Target, the bacterial cytochrome bc1 complex Rieske iron-sulfur subunit: MPERPTTPSAPSRRTVLGLAGAGSTAALTACAADAPPSTGGGPAPAASGPVDAGALEDLPVGSAVKFDRDDVQAVVSRPDPDTVVAFSPVCPHQGCMVAPQEELYVCPCHSSQFDLTTGEVLAGPAESGLEPYPASVADGRILLG

Starting design, an 82-residue minibinder with three helices: GYYYYFYYYYNYYIYQYYKRKIENLLKNGPGSPEYRAYYKRLKKRFKKYYKKYKKYKKKFKKFFKKPPSFEEFKYYYRYYHQ

Computed backbone of the complex, before any changes:
């Protein structure tokens, strides 16, 4: 059984440090401690909104890309100049990850092929289409989630 | 037998996909350069898979007068690739 170390993922928030005070200088208003980059240091803030997957202009119309970053896995196509459509890359046959090839999504394990726009099976052993994944365009950026 | 069967239907459904994409693109009017490049790629893919379909159709017709249905194709595909 694989074992995973517990990684720290909680945001650190400590406003501490007020005070390892040696010497009790008076009038130390607790301004803070200018305090140390206290608890918030280090980890990037957890993003709770959509992930920025890149510039729309970098994805030609009719083309698709695979995105696998920031705990998001998706395949994204641009069927029209202002529209993107995304799906989970998980092939419903046996869970292999599809990738774009020749204006199709292709599963490398058993060659199921899927429509870039609808996610429907075109050929191969898969019996259902790819699961939709939320995607949109804002300010010229592709947003996933 | 089953080899030609598989590739006949595989290429049939793939070239039909490109044909539909081309037809949709032409209906909506390719007004911008972005669509022009896409149209060229679709034509290239269509020609590739239509040529393969014709090749396997010729070999397949030696054995069958009628192609099987899509459901029969999916059955043979799963059998062939198990």
């Amino acid at each position: 059984m694989p074992e995973r170390p517990t990684t720290p993922s909680a945001p650190s928030r400590r406003t501490v440090l007020g005070l390892a005070g040696a010497g009790s200088t008076a009038a130390l208003t607790a301004c803070a401690a200018d305090a140390p980059p206290s608890t918030g240091g280090g980890p990037a803030p957890a993003a709770s909104g959509p992930v920025d997957a890149g510039a729309l202009e970098d994805l030609p119309v009719g083309s698709a890309v695979k995105f696998d970053r920031d705990d998001v896995q998706a395949v994204v196509s641009r069927p029209d100049p202002d529209t993107v459509v995304a799906f989970s890359p998980v092939c419903p046959h046996q869970g292999c990850m599809v990738a774009p090839q020749e204006e199709l999504y292709v599963c490398p394990c058993h060659s199921s092929q899927f429509d870039l726009t609808t996610g429907e099976v075109l050929a191969g052993p898969a019996e259902s289409g790819l699961e939709p994944y939320p995607a949109s365009v804002a300010d010229g950026r592709i947003l996933l989630g | 037998g089953y080899y030609y069967y598989f590739y006949y239907y595989y290429n049939y459904y793939i070239y039909q996909y490109y044909k539909r994409k081309i037809e949709n693109l032409l209906k909506n009017g390719p007004g911008s350069p972005e669509y022009r490049a896409y149209y060229k790629r679709l034509k290239k893919r269509f020609k590739k898979y239509y040529k393969k379909y014709k090749k396997y159709k010729k070999k397949f017709k030696k054995f069958f007068k009628k192609p099987p249905s899509f459901e029969e194709f999916k059955y043979y595909y799963r059998y062939y690739h198990q």

The site combined nonpolar patches with acidic loops. Binder helix 1 lay across target L104, Q113, L122 and A123. Helix 2 set tyrosines against target V61, G62, D80 and P81, and basic side chains against target E102 and E103. Helix 3 reached the target loop from G124 to E127. None of these binders was made or tested; all structures and binding effects are predictions.

## Round 1: Y13L

Binder Y13, on helix 1, only grazed target L122 before it was changed to leucine. In summary, predicted binding with Y13L moved upward, and the variant became the incumbent. L13 rested against target A123, suggesting that a compact aliphatic side chain fitted this patch better than a phenol ring. The binder also shifted, with Y77 moving its hydrogen bond from the backbone of target H110 to that of G124.

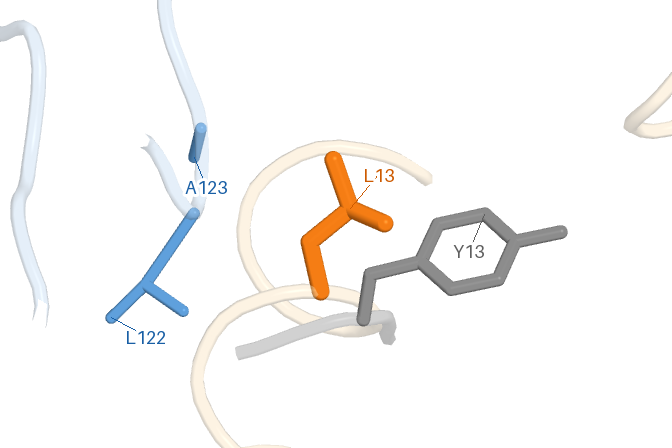
Y13L near target L122 and A123, with the old side chain gray, the new one orange and target residues blue. Dashes in these pictures mark polar contacts in a single prediction; only those that persist from model to model count as bonds in the text.

## Round 2: Y35R and R78D

Binder Y35, on helix 2, lay against target V61 and P81 and hydrogen-bonded to D80. Binder R78, on helix 3, formed a salt bridge with target E127. It would seem that the pair left predicted affinity far lower, and the incumbent stayed.

R35 paired with target D80 but lost the ring's packing, while D78 had no lasting partner. New salt bridges in the shifted pose, including binder K74 to target E127, did not compensate. Either the lost packing or an acid placed near target E127 could have been responsible.

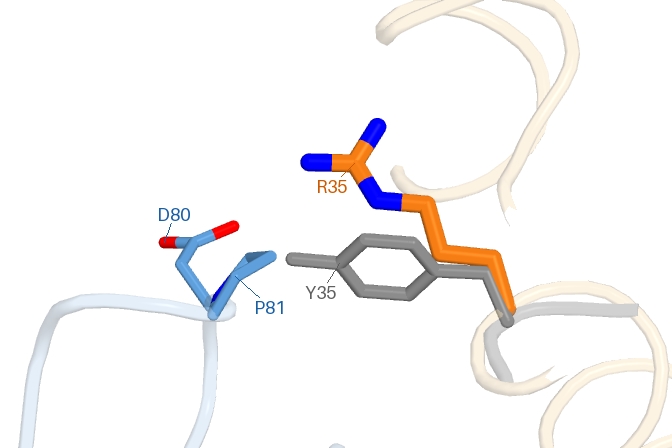
Y35R beside target D80 and P81.

## Round 3: Y49R, F63Y and F73Y

Binder Y49, on helix 2, hydrogen-bonded to target E102; F63 on helix 2 and F73 on helix 3 had no regular contact with the target. Computed affinity following these substitutions turned out about unchanged, and the set was not adopted.

R49 formed a salt bridge with target E102, Y73 bonded to the backbone of target G124, and Y63 stayed clear. Binder Y77 lost its own bond to G124 as the pose moved, so the variant may simply have traded comparable interactions.

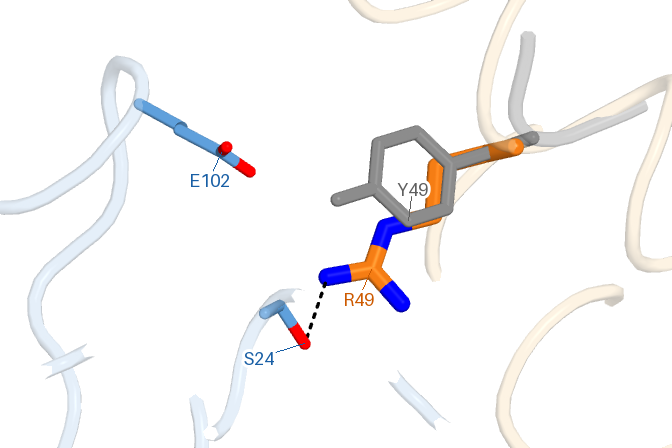
Y49R with target S24 and E102.

## Round 4: Y35W and R45S

Both substitutions fell on helix 2, where Y35 met target V61, D80 and P81, and R45 lay against target E102 and paired with E103. The binder with both was predicted to underperform the incumbent by a wide margin and was dropped.

It could not be placed reliably on the target, so its contacts are unknown. Tryptophan is bulkier than tyrosine and lacks its hydroxyl, and serine cannot form a salt bridge; either change may have mattered.

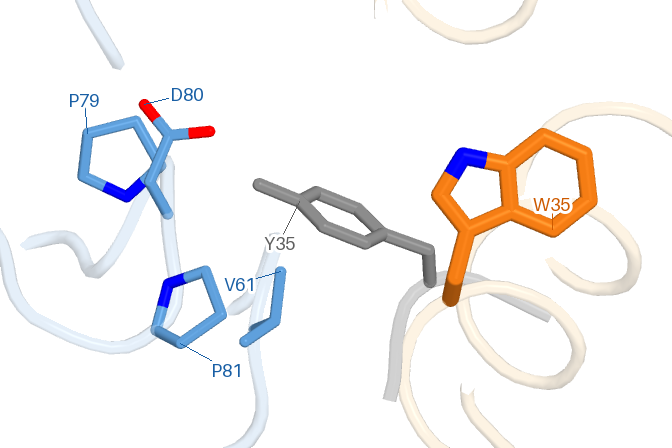
Y35W laid onto the earlier pose, with target V61, P79, D80 and P81.

## Round 5: Y38N, K48R and Y80M

On helix 2, binder Y38 covered target V61 and G62, and K48 paired with target E102. Binder Y80, on helix 3, had no steady partner. In summary, modelled binding with these substitutions moved sharply downward, and none was kept.

No dependable pose emerged. A small polar asparagine would plausibly cover target V61 and G62 poorly, although its effect was not separated from the others.

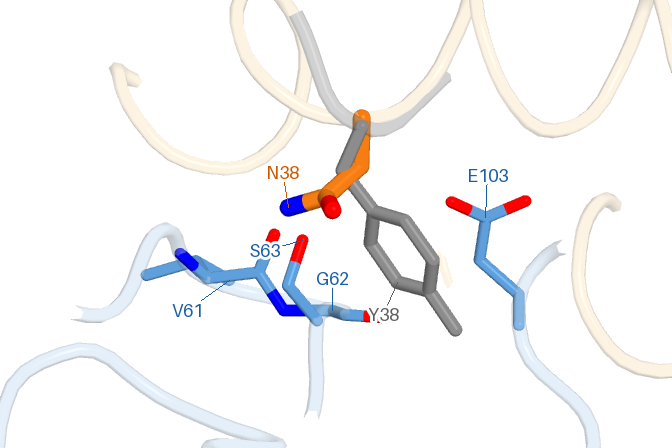
Y38N laid onto the earlier pose, with target V61, G62, S63 and E103.

## Round 6: I14Q, Y18A and E34D

On helix 1, binder I14 nestled among target L104, Q113 and A123, while Y18 touched target L104 and bonded to the E102 backbone. Binder E34, on helix 2, leaned on target V61. It would seem that the substitutions left expected affinity much lower, so the incumbent stood.

The binding geometry was too uncertain to read. I14Q and Y18A both removed nonpolar surface facing target L104, a likely cost, though E34D may have contributed.

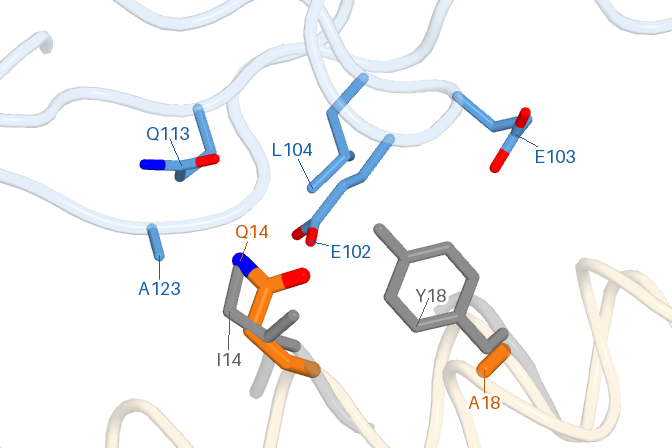
I14Q and Y18A laid onto the earlier pose, with target E102, E103, L104, Q113 and A123.

## Round 7: Y10D, Y49R and F64Y

Binder Y10, on helix 1, lay against target Q113 and A123 and hydrogen-bonded to Q113 and the S111 backbone. Binder Y49 bonded to target E102, and F64, in a binder loop, was off the interface. Predicted affinity following these substitutions turned out higher, and all three were carried forward.

In a shifted pose, D10 only brushed the target, R49 took up a hydrogen bond to target Q113, and Y64 remained unengaged. Binder I14 gained target L122, and Y77 regained target P125, although binder Y17 and Y77 lost bonds to the target backbone. The smaller residue at position 10 may have let helix 1 settle differently, but no single substitution can be credited.

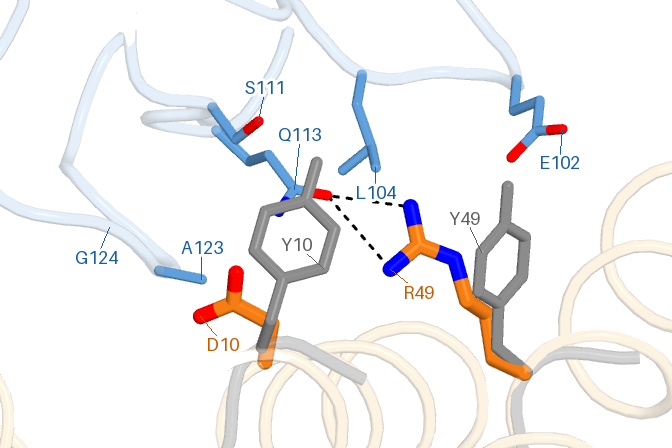
Y10D and Y49R with target E102, L104, S111, Q113, A123 and G124.

## Round 8: F73Y and K74L

Neither F73 nor K74, neighbours on binder helix 3, touched the target consistently. The binder with both substitutions roughly matched the incumbent in predicted affinity and did not replace it.

The new Y73 bonded to the backbone of target G124, L74 found no partner, and the backbone of binder H81 reached target H93 as the pose moved. These added contacts did not explain the flat result.

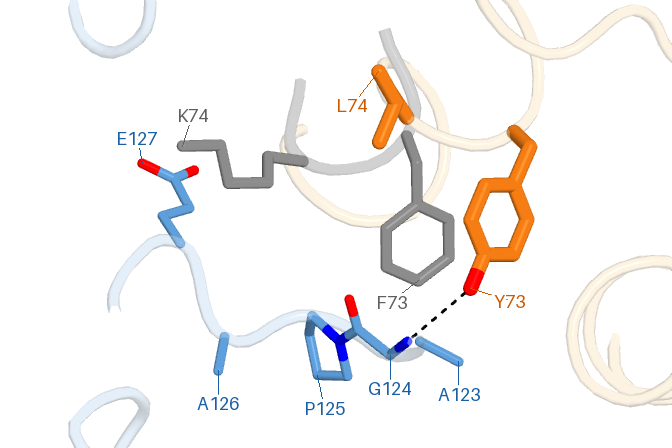
F73Y and K74L beside target A123 through E127.

## Round 9: F73Q

Binder F73, still without a steady partner, was changed to glutamine. In summary, computed binding with F73Q moved in no clear direction, and F73 stayed. The pose shifted, but Q73 did not engage the target either, which probably made the exchange neutral.

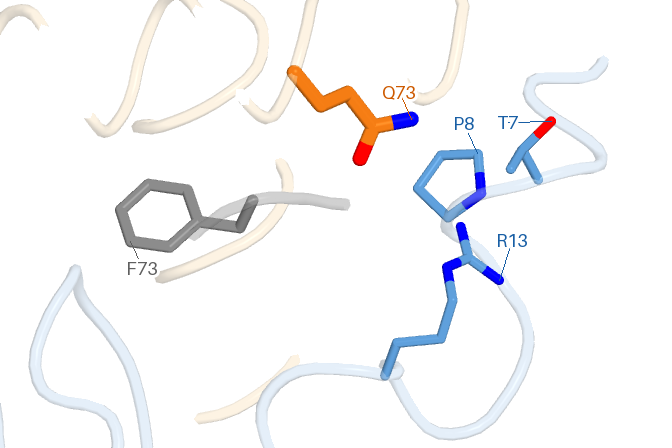
F73Q with target T7, P8 and R13.

## Round 10: K48V and F60L

On helix 2, binder K48 formed a salt bridge with target E102, while F60 made no lasting contact. It would seem that the pair left predicted affinity about where it was, and neither was retained.

Neither new residue held a target contact, and binder H81 moved against target P125. The lost salt bridge was perhaps worth little, as is common for ion pairs exposed to water.

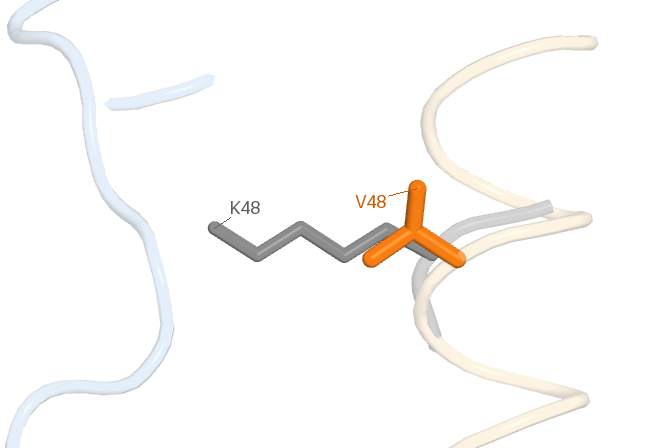
K48V, with no target residue near enough to draw.

## Round 11: F63Y and F73Y

Binder F63 and F73, both lacking regular target contacts, each received a hydroxyl. Modelled affinity following the pair turned out higher, and this variant became the incumbent.

Y73 bonded to the backbone of target G124, while Y63 stayed off the target. Binder K74 gained hydrogen bonds to the backbone of target G124 and A126, and binder Y5 met target P5. Y73 and K74 may have secured the loop together. That would fit rounds 3 and 8, where Y73 bonded without these K74 contacts and brought no gain, although an indirect role for Y63 remains possible.

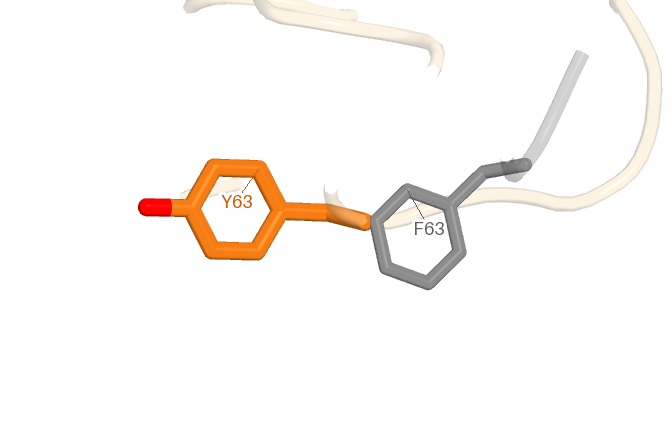
F63Y, with no target residue close enough to show.

## Round 12: Y12K, Y76L and Y79K

Binder Y76, on helix 3, rested on target P5; Y12 on helix 1 and Y79 on helix 3 had no steady partners. The binder with these substitutions was predicted to roughly match the incumbent, which stayed.

None of the new side chains engaged the target, while binder K21 formed a salt bridge with target D115. The contact between Y76 and the proline was apparently minor, or its loss was offset.

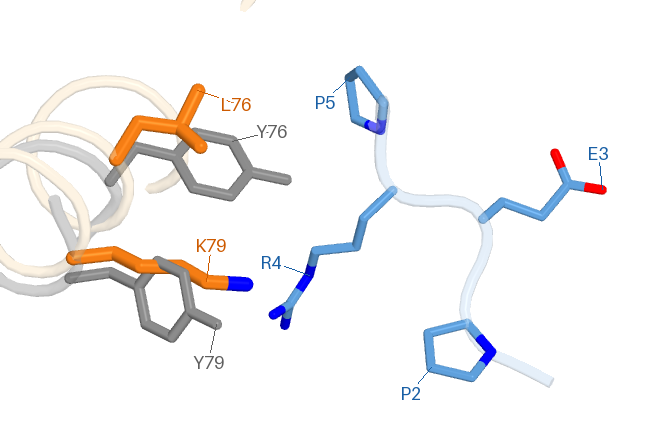
Y76L and Y79K near target P2, E3, R4 and P5.

## Round 13: Y18F

This substitution removed the hydroxyl of binder Y18, which had bonded to the backbone of target E102 while the ring touched L104. In summary, predicted binding with Y18F showed no real movement, and Y18 was kept. F18 lay against target E103 and L104 without the hydrogen bond, suggesting that the ring supplied most of this position's value.

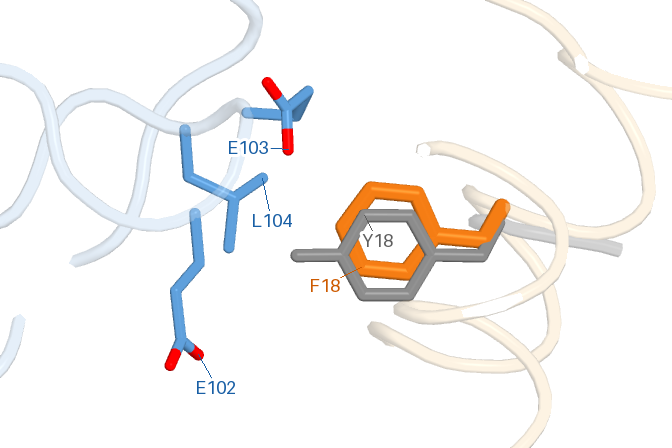
Y18F with target E102, E103 and L104.

## Round 14: R45N

Binder R45 lay along target E102 and formed a salt bridge with E103. It would seem that R45N left computed affinity much where it was, and it was not adopted.

N45 still touched target E102 and hydrogen-bonded to its backbone and to E103. Binder R49 also paired with target E102, and Y38 reached target E103. These contacts plausibly made up for the missing charge.

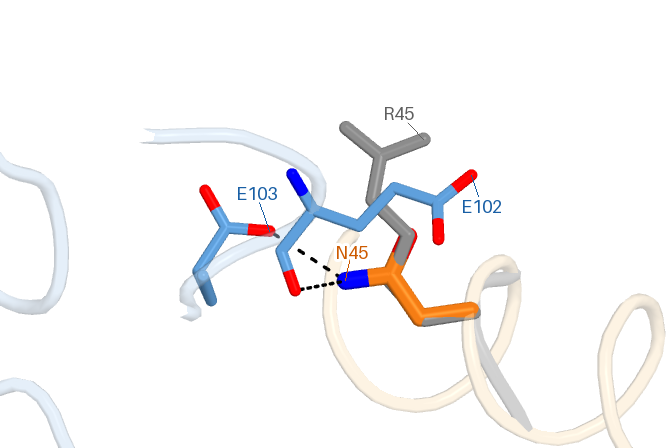
R45N beside target E102 and E103.

## Round 15: R45N and F60V

Binder R45, the partner of target E102 and E103, was replaced together with the unengaged F60. Expected affinity following the pair turned out essentially unchanged, leaving the incumbent in place.

N45 and R49 behaved as in round 14, V60 made no lasting contact, and binder K74 lost its bond to target A126. That particular bond therefore appeared dispensable.

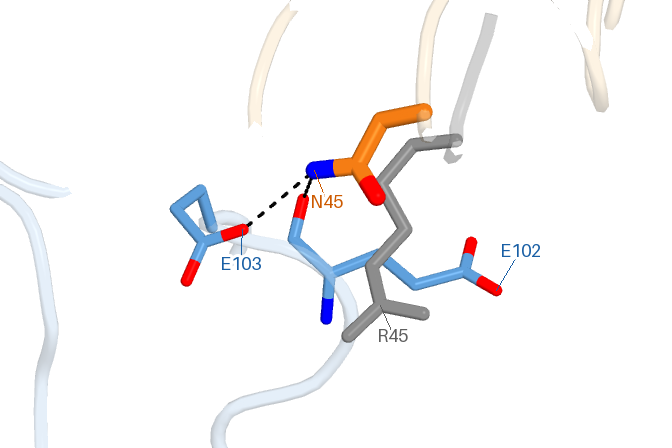
R45N with target E102 and E103.

## Round 16: Y79K

Binder Y79, which had no regular target contact, was changed alone. The binder with Y79K about matched the incumbent in modelled affinity and was set aside.

K79 found no partner. As the pose shifted, binder K21 paired with target D115, while binder Y2, Y5 and Y76 left target P5. These changes were probably small or cancelled out.

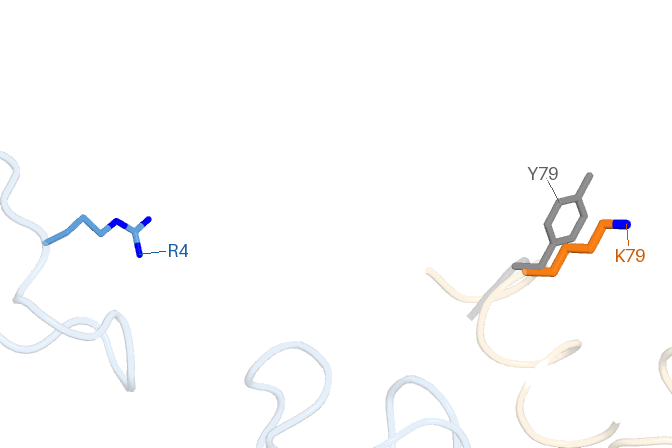
Y79K near target R4.

## Round 17: Y38L and R45N

Binder Y38 covered target V61 and G62, and R45 engaged target E102 and E103. In summary, predicted binding with this pair stayed about level, and the incumbent remained.

L38 kept contact with target G62 but not V61, and N45 repeated its hydrogen bonds. Considered alongside round 5, this suggested that position 38 needed nonpolar bulk more than an aromatic ring.

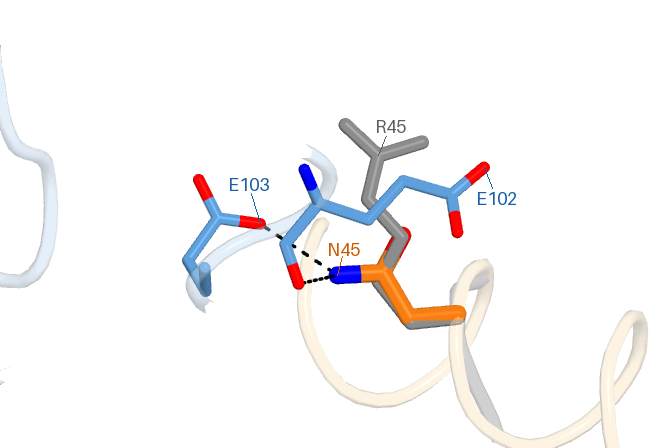
R45N next to target E102 and E103.

## Round 18: R45N and Y79K

This round changed binder R45, at target E102 and E103, along with the unengaged Y79. It would seem that the combination left predicted affinity about the same, and it was not kept.

N45 again bonded to both glutamates, K79 stayed free, and binder Y38 reached target E103. Two individually neutral substitutions apparently did not reinforce each other.

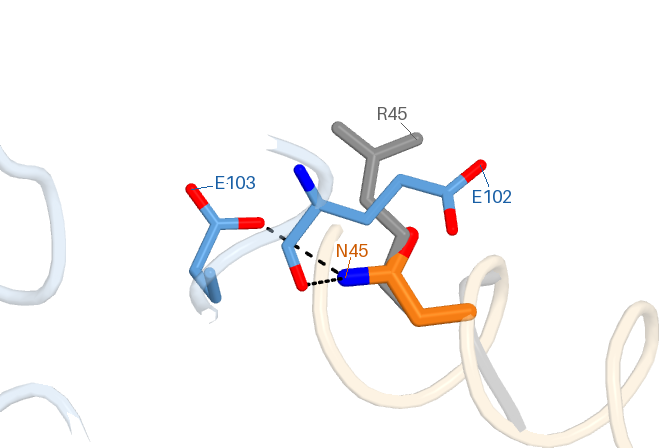
R45N shown with target E102 and E103.

## The resulting design

The best design came from round 11 and carried Y10D, Y13L, Y49R, F63Y, F64Y and F73Y. It was predicted to bind far better than the start, with a confidently modelled interface.

Its sequence: GYYYYFYYYDNYLIYQYYKRKIENLLKNGPGSPEYRAYYKRLKKRFKKRYKKYKKYKKKFKKYYKKPPSFEEYKYYYRYYHQ

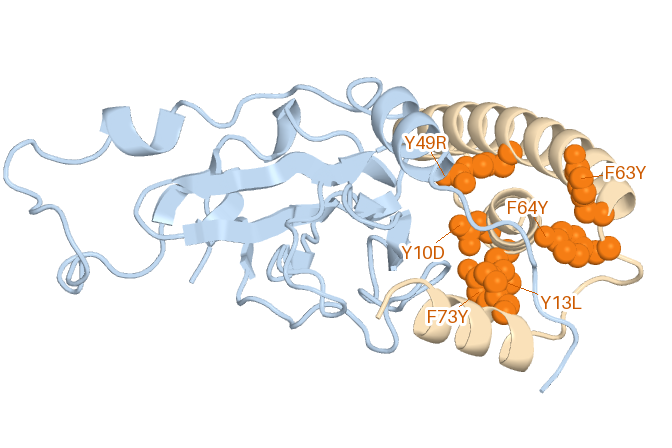
The final complex, with the target pale blue, the binder pale orange and side chains changed from the start as orange spheres.

## What the target wants

On helix 1, the predictions favored nonpolar side chains over target L104, L122 and A123: leucine at binder position 13, isoleucine at 14 and rings at 17 and 18. Y13L was the only gain traced to a single substitution, and the hydroxyl at 18 was optional. D10 and R49 were favored as part of a set with Y64.

On helix 2, they favored tyrosine at 35 and tyrosine or leucine at 38, around target V61, G62 and P81. Polar partners suited target E102 and E103, but not every charge was needed, since asparagine served at binder position 45 and valine was tolerated at 48. Binder R41 was well connected but never varied. On helix 3, the favored arrangement had Y73 and K74 hydrogen-bonding to the target backbone around G124, with Y77 against target P125 and R78 paired with target E127.

Binder positions 12, 60, 76 and 79 tolerated the changes tried. The predictions argued against combinations that disturbed the packing at 14 and 18, at 35 or at 38, or that put an acid at 78, although each large loss involved several substitutions at once.